# Editing a helical minibinder against an archaeal HEPN domain protein

The starting design was a 77-residue minibinder that lay against an archaeal HEPN domain-containing protein, mainly through its first and third helices. The structures and all effects on binding described here were computed, not measured.

Target sequence: MDQIKWYLDQKKGIELVEPTDNLRAAYFIKAEEALDTLRTSKSRDWQLTTAYYTIYHGIYSLLMKLGVKCEIHSCTIEFTKRFLKDYFSAEDFELIDKAFSARINSQYYVNRKVSDQNYDLIIKKTPAFLVKCKNVVLEQKEIESIRKNISSLE

Starting binder: GEERERRLEAYFEESLGAVAETAKENPAAAVELMKEAMRELRERYQATPEQGERFFKVFKAVLLSFMGEEAFEERAR

Co-folded model of the target and the binder:
């Protein structure tokens, strides 16, 4: 089954909404606030959690520019891999996947810790990833093409 | 005993990891894996009702990163 189509069928999954620059800006501010928290936190678990939310809100700001609403975290990530892949490197997707897994580990595991290697990668690369999200330019023609593709899957 | 509690927690964390990894590709299969893990925790590892409730809440919280709550509830029945 096409995972994007599966998310389109879910109540909290992918929904087309009005694209707005205001919501893009608002979610980017949320990402910047998470980055500020990451930089002032002394807790490794909080650093990993806020790094993830920096990345996630950075991505979600782009979804708002596209007019795509989604309340499921893995759906947002799969959407990005399918429809925004040209804006992100393989290393960026490795960062996203590792940050997502590290957030789950840091919030829910007591005896299982994120490796020092993954921790270092996430903390070091998160600020540059957010800068990349800020600098993505989505042309109107591309926005319309992506939205049309989503409509055809419904 | 203390050793049984260690085995209980180790099994839970291992199962949670497997559920999360499975959910990346197939959230529905991950719910089935959760249901099997919950049975093992109760029957093999003698989790108390309070421990079982805690484990279920954590499994659910993880799985809601991968699927909507309605889809989870339907599959978890």

Binder helix 3 rested on target Phe100, Ile104 and Tyr108 and hydrogen-bonded to target Ser74. Helix 1 reached target Ser101 and the loop around Tyr109, while binder Pro27 and Met67 leaned on target Trp6.

## 1. L16I/F66I

The L16I/F66I mutant was predicted to bind far more weakly than the start. Binder Leu16 in helix 1 had touched target Tyr109, and Phe66 in helix 3 had nestled against target Ser74, Phe100 and Ile104. Isoleucine branches near the backbone and may have fitted poorly, but the mutant could not be placed reliably, and neither edit can be singled out.

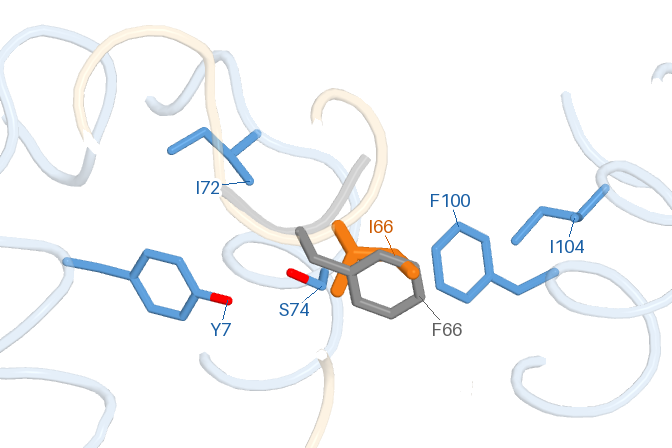
F66I overlaid on the earlier pose, with the old side chain gray, the new one orange, and target residues including Ser74, Phe100 and Ile104 blue. Here and below, any dashes link polar atoms that lie close in one sampled model; some don't hold up in repeat predictions, and the text doesn't count them.

## 2. E13K/F66I

The calculation strongly disfavored E13K/F66I, and no dependable complex emerged. Binder Glu13 in helix 1 had hydrogen-bonded to the backbone of target Val110 and touched Asn111, and lysine reversed its charge. F66I was common to both losses so far, which suggests that the ring mattered without proving it.

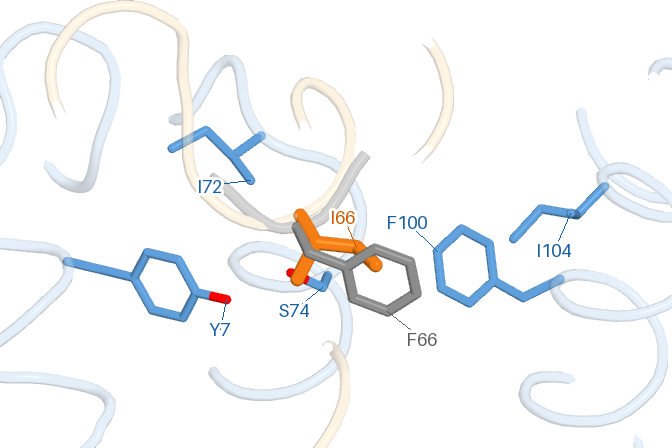
F66I superimposed on the earlier pose, near target Tyr7, Phe100 and Ile104.

## 3. L16Y

L16Y alone gave a much poorer predicted binder. It replaced the leucine lying against target Tyr109 with a larger, polar-tipped ring. This interface may not have accommodated the bulk, though the mutant's position was too uncertain to tell.

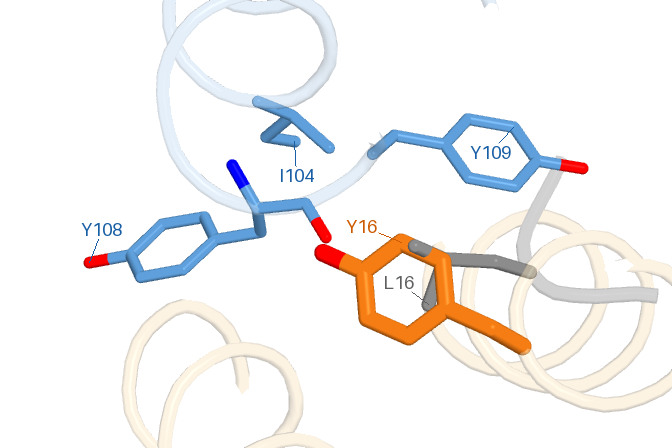
L16Y beside target Ile104, Tyr108 and Tyr109.

## 4. M67E

M67E was expected to hurt badly. Binder Met67, in the loop after helix 3, had covered part of target Trp6, and the mutant found no clear binding arrangement. A carboxylate prefers water and was probably a poor substitute for a flexible, nonpolar chain against that ring.

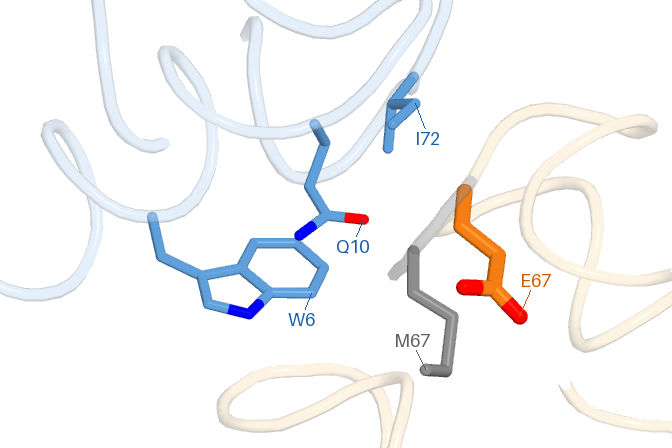
M67E near target Trp6, Gln10 and Ile72.

## 5. E9L

E9L was computed to be highly unfavorable, so the start remained the best design so far. Binder Glu9 in helix 1 had no consistent contact with the target, and the mutant could not be positioned reliably. The contacts do not explain this loss.

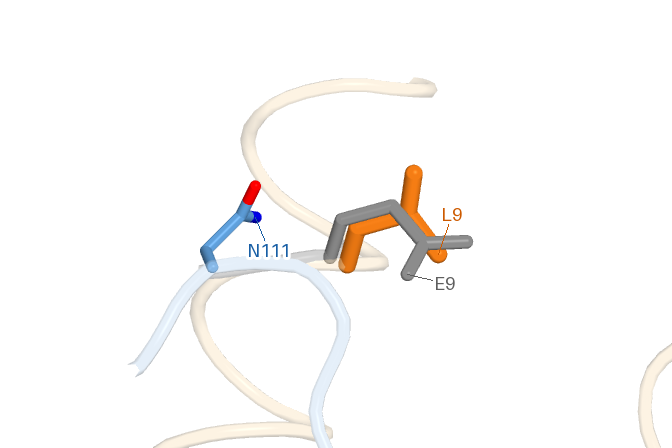
E9L and target Asn111.

## 6. S65N

The S65N mutant was predicted to bind more tightly and became the best design so far. Like serine, asparagine at this helix 3 position hydrogen-bonded to target Arg103 and, through its backbone, to Ser74. It also touched target Ile104 in addition to Phe100, so the larger side chain probably added packing while preserving the polar contacts.

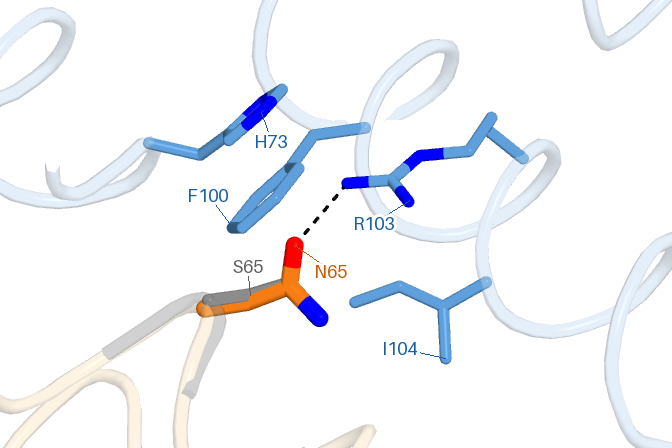
S65N among target His73, Phe100, Arg103 and Ile104.

## 7. A71L

A71L left predicted binding about the same and was not kept. Binder Ala71 in helix 4 had only grazed target Gln10, whereas leucine settled against both Trp6 and Gln10. Elsewhere, the backbone of binder Lys24 lost its hydrogen bond to target Gln3, perhaps offsetting the added packing.

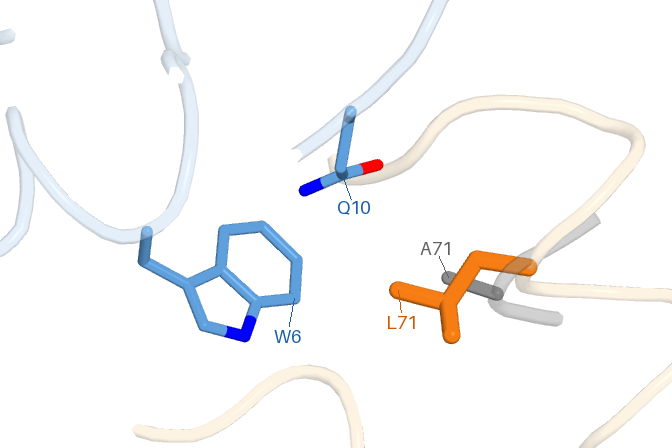
A71L beside target Trp6 and Gln10.

## 8. E13V/E70D

E13V/E70D was computed to be roughly neutral and was set aside. Binder Val13 still touched target Asn111 but lost glutamate's contact with Tyr109 and its hydrogen bonds to the loop backbone. In helix 4, Asp70 only brushed target Lys11, as Glu70 had. Three backbone hydrogen bonds elsewhere also vanished, suggesting that some modelled hydrogen bonds contributed little.

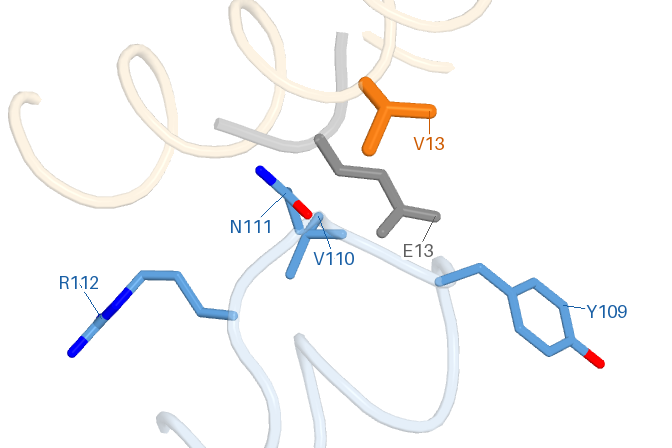
E13V along the target loop from Tyr109 to Arg112.

## 9. A20F

The calculation favored A20F, which was carried forward with S65N. Binder Ala20 in helix 1 had made no lasting contact, but phenylalanine reached target Phe100, Ser101 and Ile104. Filling this space with a hydrophobic ring apparently outweighed the loss of two backbone hydrogen bonds and of the contact between binder Phe66 and target Ile104.

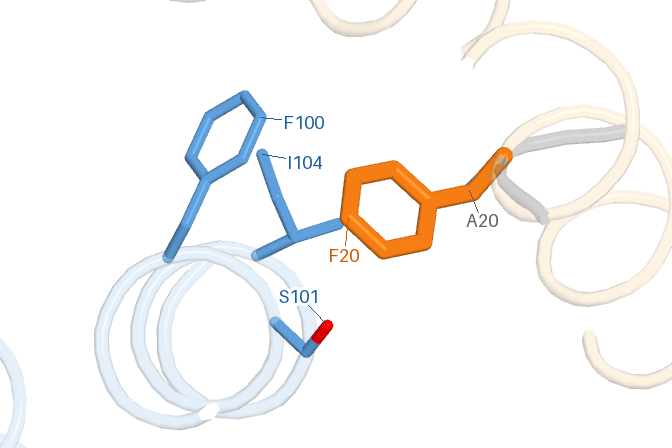
A20F with target Phe100, Ser101 and Ile104.

## 10. A28V/G68S

A28V/G68S made a better predicted binder, and both edits were kept. In helix 2, Val28 reached target Trp6, where alanine had made no regular contact. Ser68, in the loop after helix 3, retained the backbone hydrogen bond to target Gln10 and added another through its side chain. Binder Glu13 meanwhile slipped off target Asn111. The gain could have come from the packing, the hydrogen bond or both.

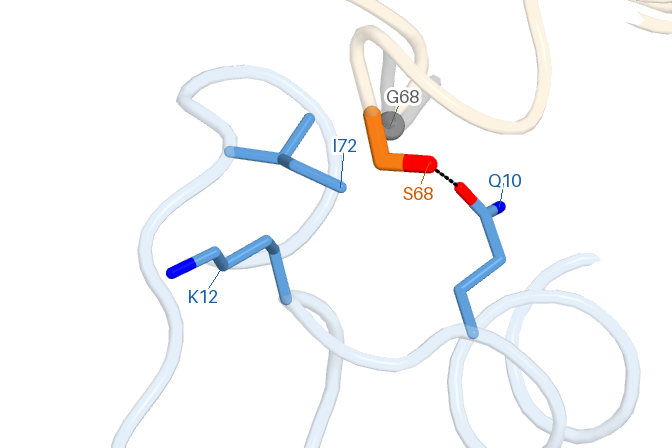
G68S near target Gln10, Lys12 and Ile72.

## 11. L16Y/A61G

L16Y/A61G was computed to be favorable and became the best design so far. Binder Leu16 had by now been resting on target Val110; tyrosine instead hydrogen-bonded to Asn105 and lay against Tyr109 and Arg112. In helix 3, Gly61 exchanged alanine's packing against target Tyr108 for a backbone hydrogen bond to it. Binder Phe12 and Glu13 also gained contacts with target Tyr109.

L16Y alone had been strongly disfavored in the starting design. Removing the methyl group at position 61 may have made room, or the edits kept in between may have changed how the binder sat. Either way, the effect of this tyrosine seems to have depended on its surroundings.

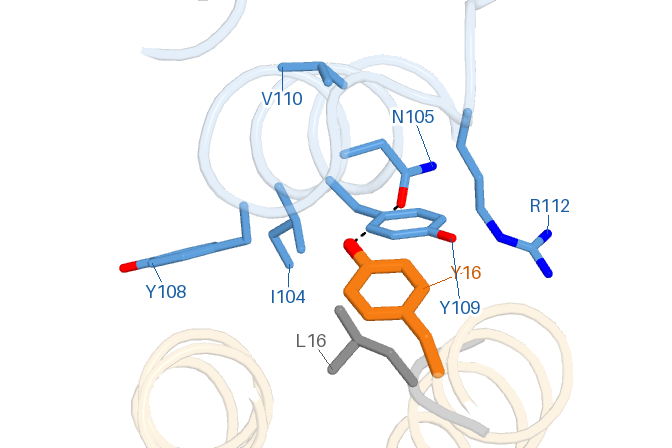
L16Y with target Asn105, Tyr108, Tyr109 and Arg112.

## 12. P27G/E70D

With P27G/E70D, the design was predicted to bind far more weakly. Binder Pro27 in helix 2 had pressed against target Trp6, which glycine scarcely reached. Glu70 had by this stage formed a salt bridge with target Lys11, and the shorter aspartate lost it. Binder Asn26 also left target Met1. E70D had been part of a neutral pair before that bridge existed, so the earlier result does not clear it here.

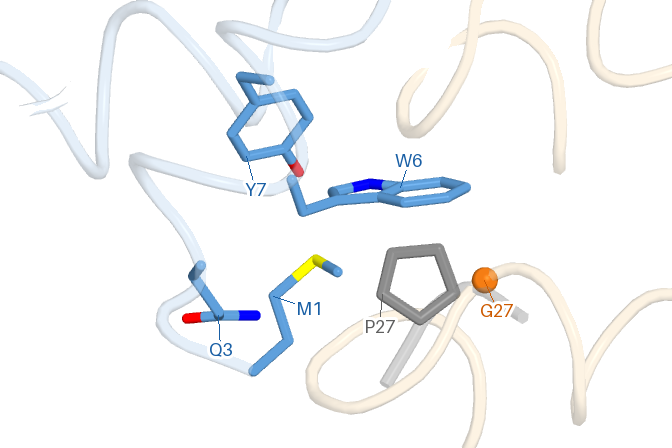
P27G near target Met1, Gln3, Trp6 and Tyr7.

## 13. Y16F/N26K

Y16F/N26K was expected to hurt. Lacking the hydroxyl, binder Phe16 lost the hydrogen bond to target Asn105 and contacted Ile104 and Tyr108 in place of Tyr109 and Arg112. Lys26, in the loop after helix 1, gave up asparagine's contact with target Met1. Binder Val28 and Phe66 lost some packing too, and either edit could have been responsible.

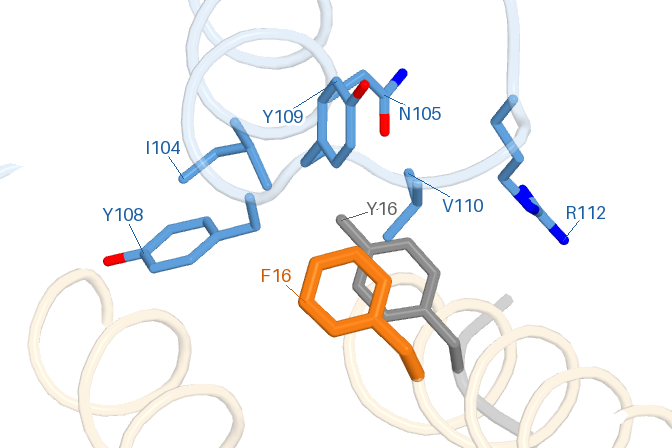
Y16F among target Ile104, Asn105, Tyr108 and Tyr109.

## 14. E13R/E25V

Predicted binding hardly changed with E13R/E25V, which was not kept. Binder Arg13 touched target Val110 in place of Tyr109 and Arg112, and binder Phe12 and Tyr16 also switched partners within that loop. Position 25, at the end of helix 1, stayed at the fringe of target Met1 and Gln3. Neither negative charge seemed essential.

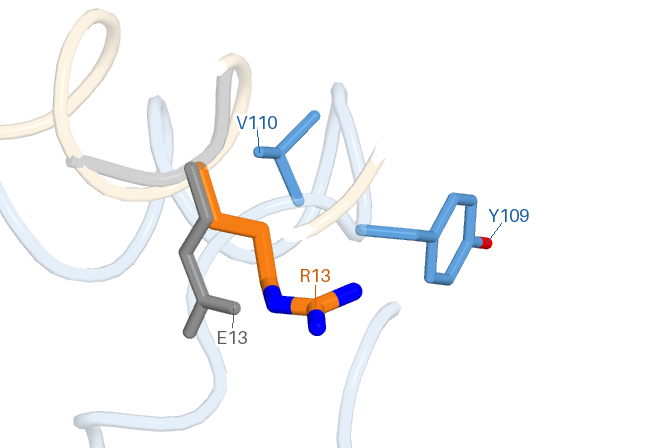
E13R beside target Tyr109 and Val110.

## 15. N26V

N26V gave a poorer predicted binder. Valine lost the contact that binder Asn26 had made with target Met1, as lysine had. That contact may have mattered, or asparagine may have supported a loop shape that the other two adopt less readily.

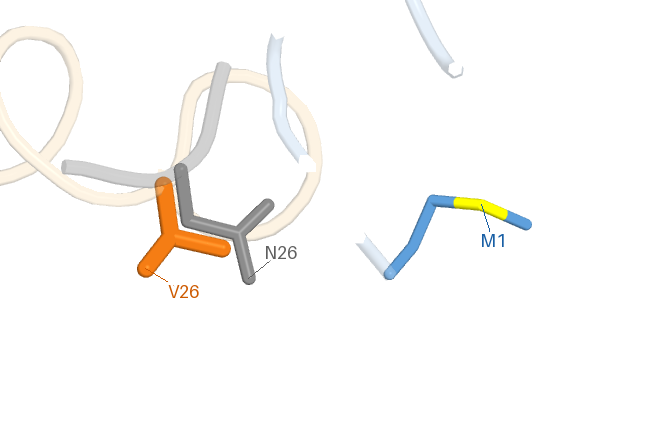
N26V and target Met1.

## 16. F20Y/M67W

F20Y/M67W was heavily disfavored by the calculation and yielded no trustworthy complex. Binder Phe20 had fitted against target Ser101, Ile104 and Asn105, and Met67 against target Trp6. A buried hydroxyl or an oversized indole could each have disrupted the fit, but their effects cannot be separated.

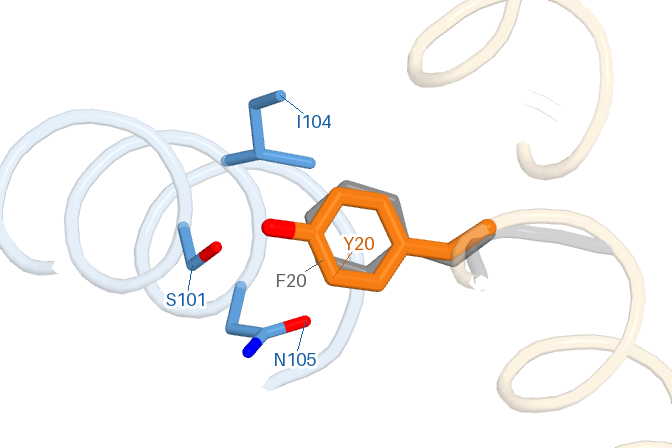
F20Y overlaid on the earlier pose, with target Ser101, Ile104 and Asn105.

## 17. K24R

K24R made little difference to predicted binding, so lysine stayed. Near the end of helix 1, arginine retained the hydrogen bond to target Ser101 but lost the backbone bond to Gln3, which therefore looked dispensable.

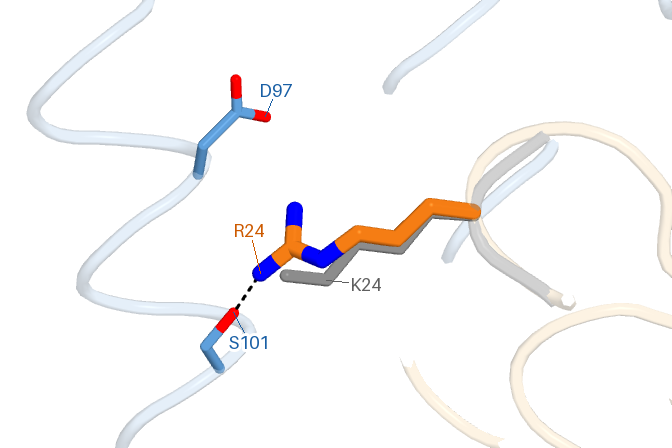
K24R near target Asp97 and Ser101.

## 18. K24E

K24E was computed to be unfavorable. Glutamate lost the hydrogen bonds to both target Gln3 and Ser101, and binder Asn26 came away from target Met1. Together with K24R, this suggests a preference for a long, positive hydrogen-bond donor, which would also suit the nearby target Asp97.

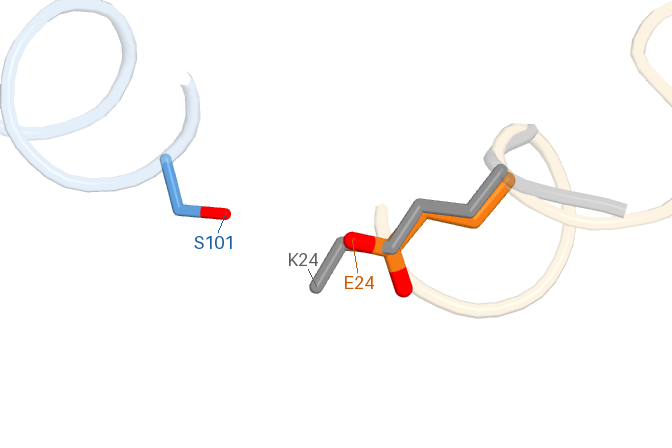
K24E beside target Ser101.

## 19. G61L/F66T

The G61L/F66T mutant was predicted to bind much more weakly. Binder Thr66 retained contacts with target Tyr7 and Ser74 but no longer reached Phe100 or Ile104. Leu61 lay against target Tyr108 without glycine's backbone hydrogen bond. New contacts, including a salt bridge from binder Lys24 to target Asp97, did not compensate. The missing ring and the added bulk at position 61 are both plausible causes.

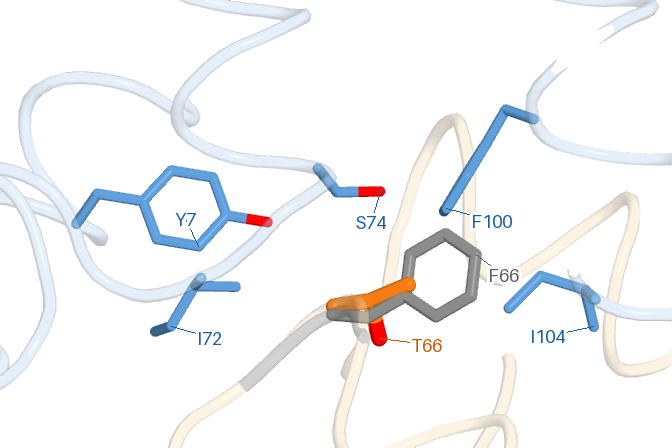
F66T with target Tyr7, Ser74, Phe100 and Ile104.

## What the predictions favor

The best design overall was mutant 11, carrying L16Y/A20F/A28V/A61G/S65N/G68S. It was a far better predicted binder than the start, with a confidently modelled interface.

Final binder: GEERERRLEAYFEESYGAVFETAKENPVAAVELMKEAMRELRERYQATPEQGERFFKVFKGVLLNFMSEEAFEERAR

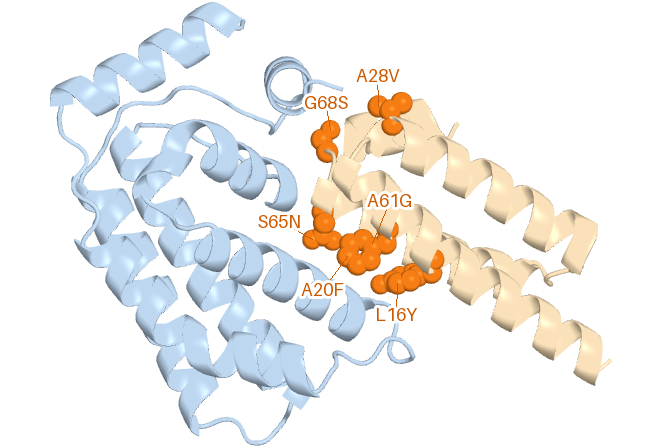
The final complex, with the target pale blue, the binder pale orange and the side chains that differ from the start as orange spheres.

The predictions favor hydrophobic cover over target Phe100, Ile104 and Tyr108, supplied by binder Phe20, Val58, Val62 and Phe66. Asn65 adds packing there while hydrogen-bonding to target Arg103. Phe20 and Asn65 have the clearest support, since each was favored as a single edit. Binder Tyr16 reaches target Asn105 and Tyr109, but was favored only alongside Gly61 and the earlier kept edits.

At a second patch, the favored design surrounds target Trp6 with nonpolar Pro27, Val28 and Met67. Its polar contacts pair binder Ser68 with target Gln10, Glu70 with target Lys11, and a long, positive side chain at 24 with target Ser101. Binder positions 13, 25 and 71 appeared more tolerant.

The predictions argue against glutamate at binder positions 24 or 67, leucine at 9, and replacing Asn26. Shrinking Phe66 also looks risky, as do P27G/E70D and F20Y/M67W, although all of that evidence came from paired edits.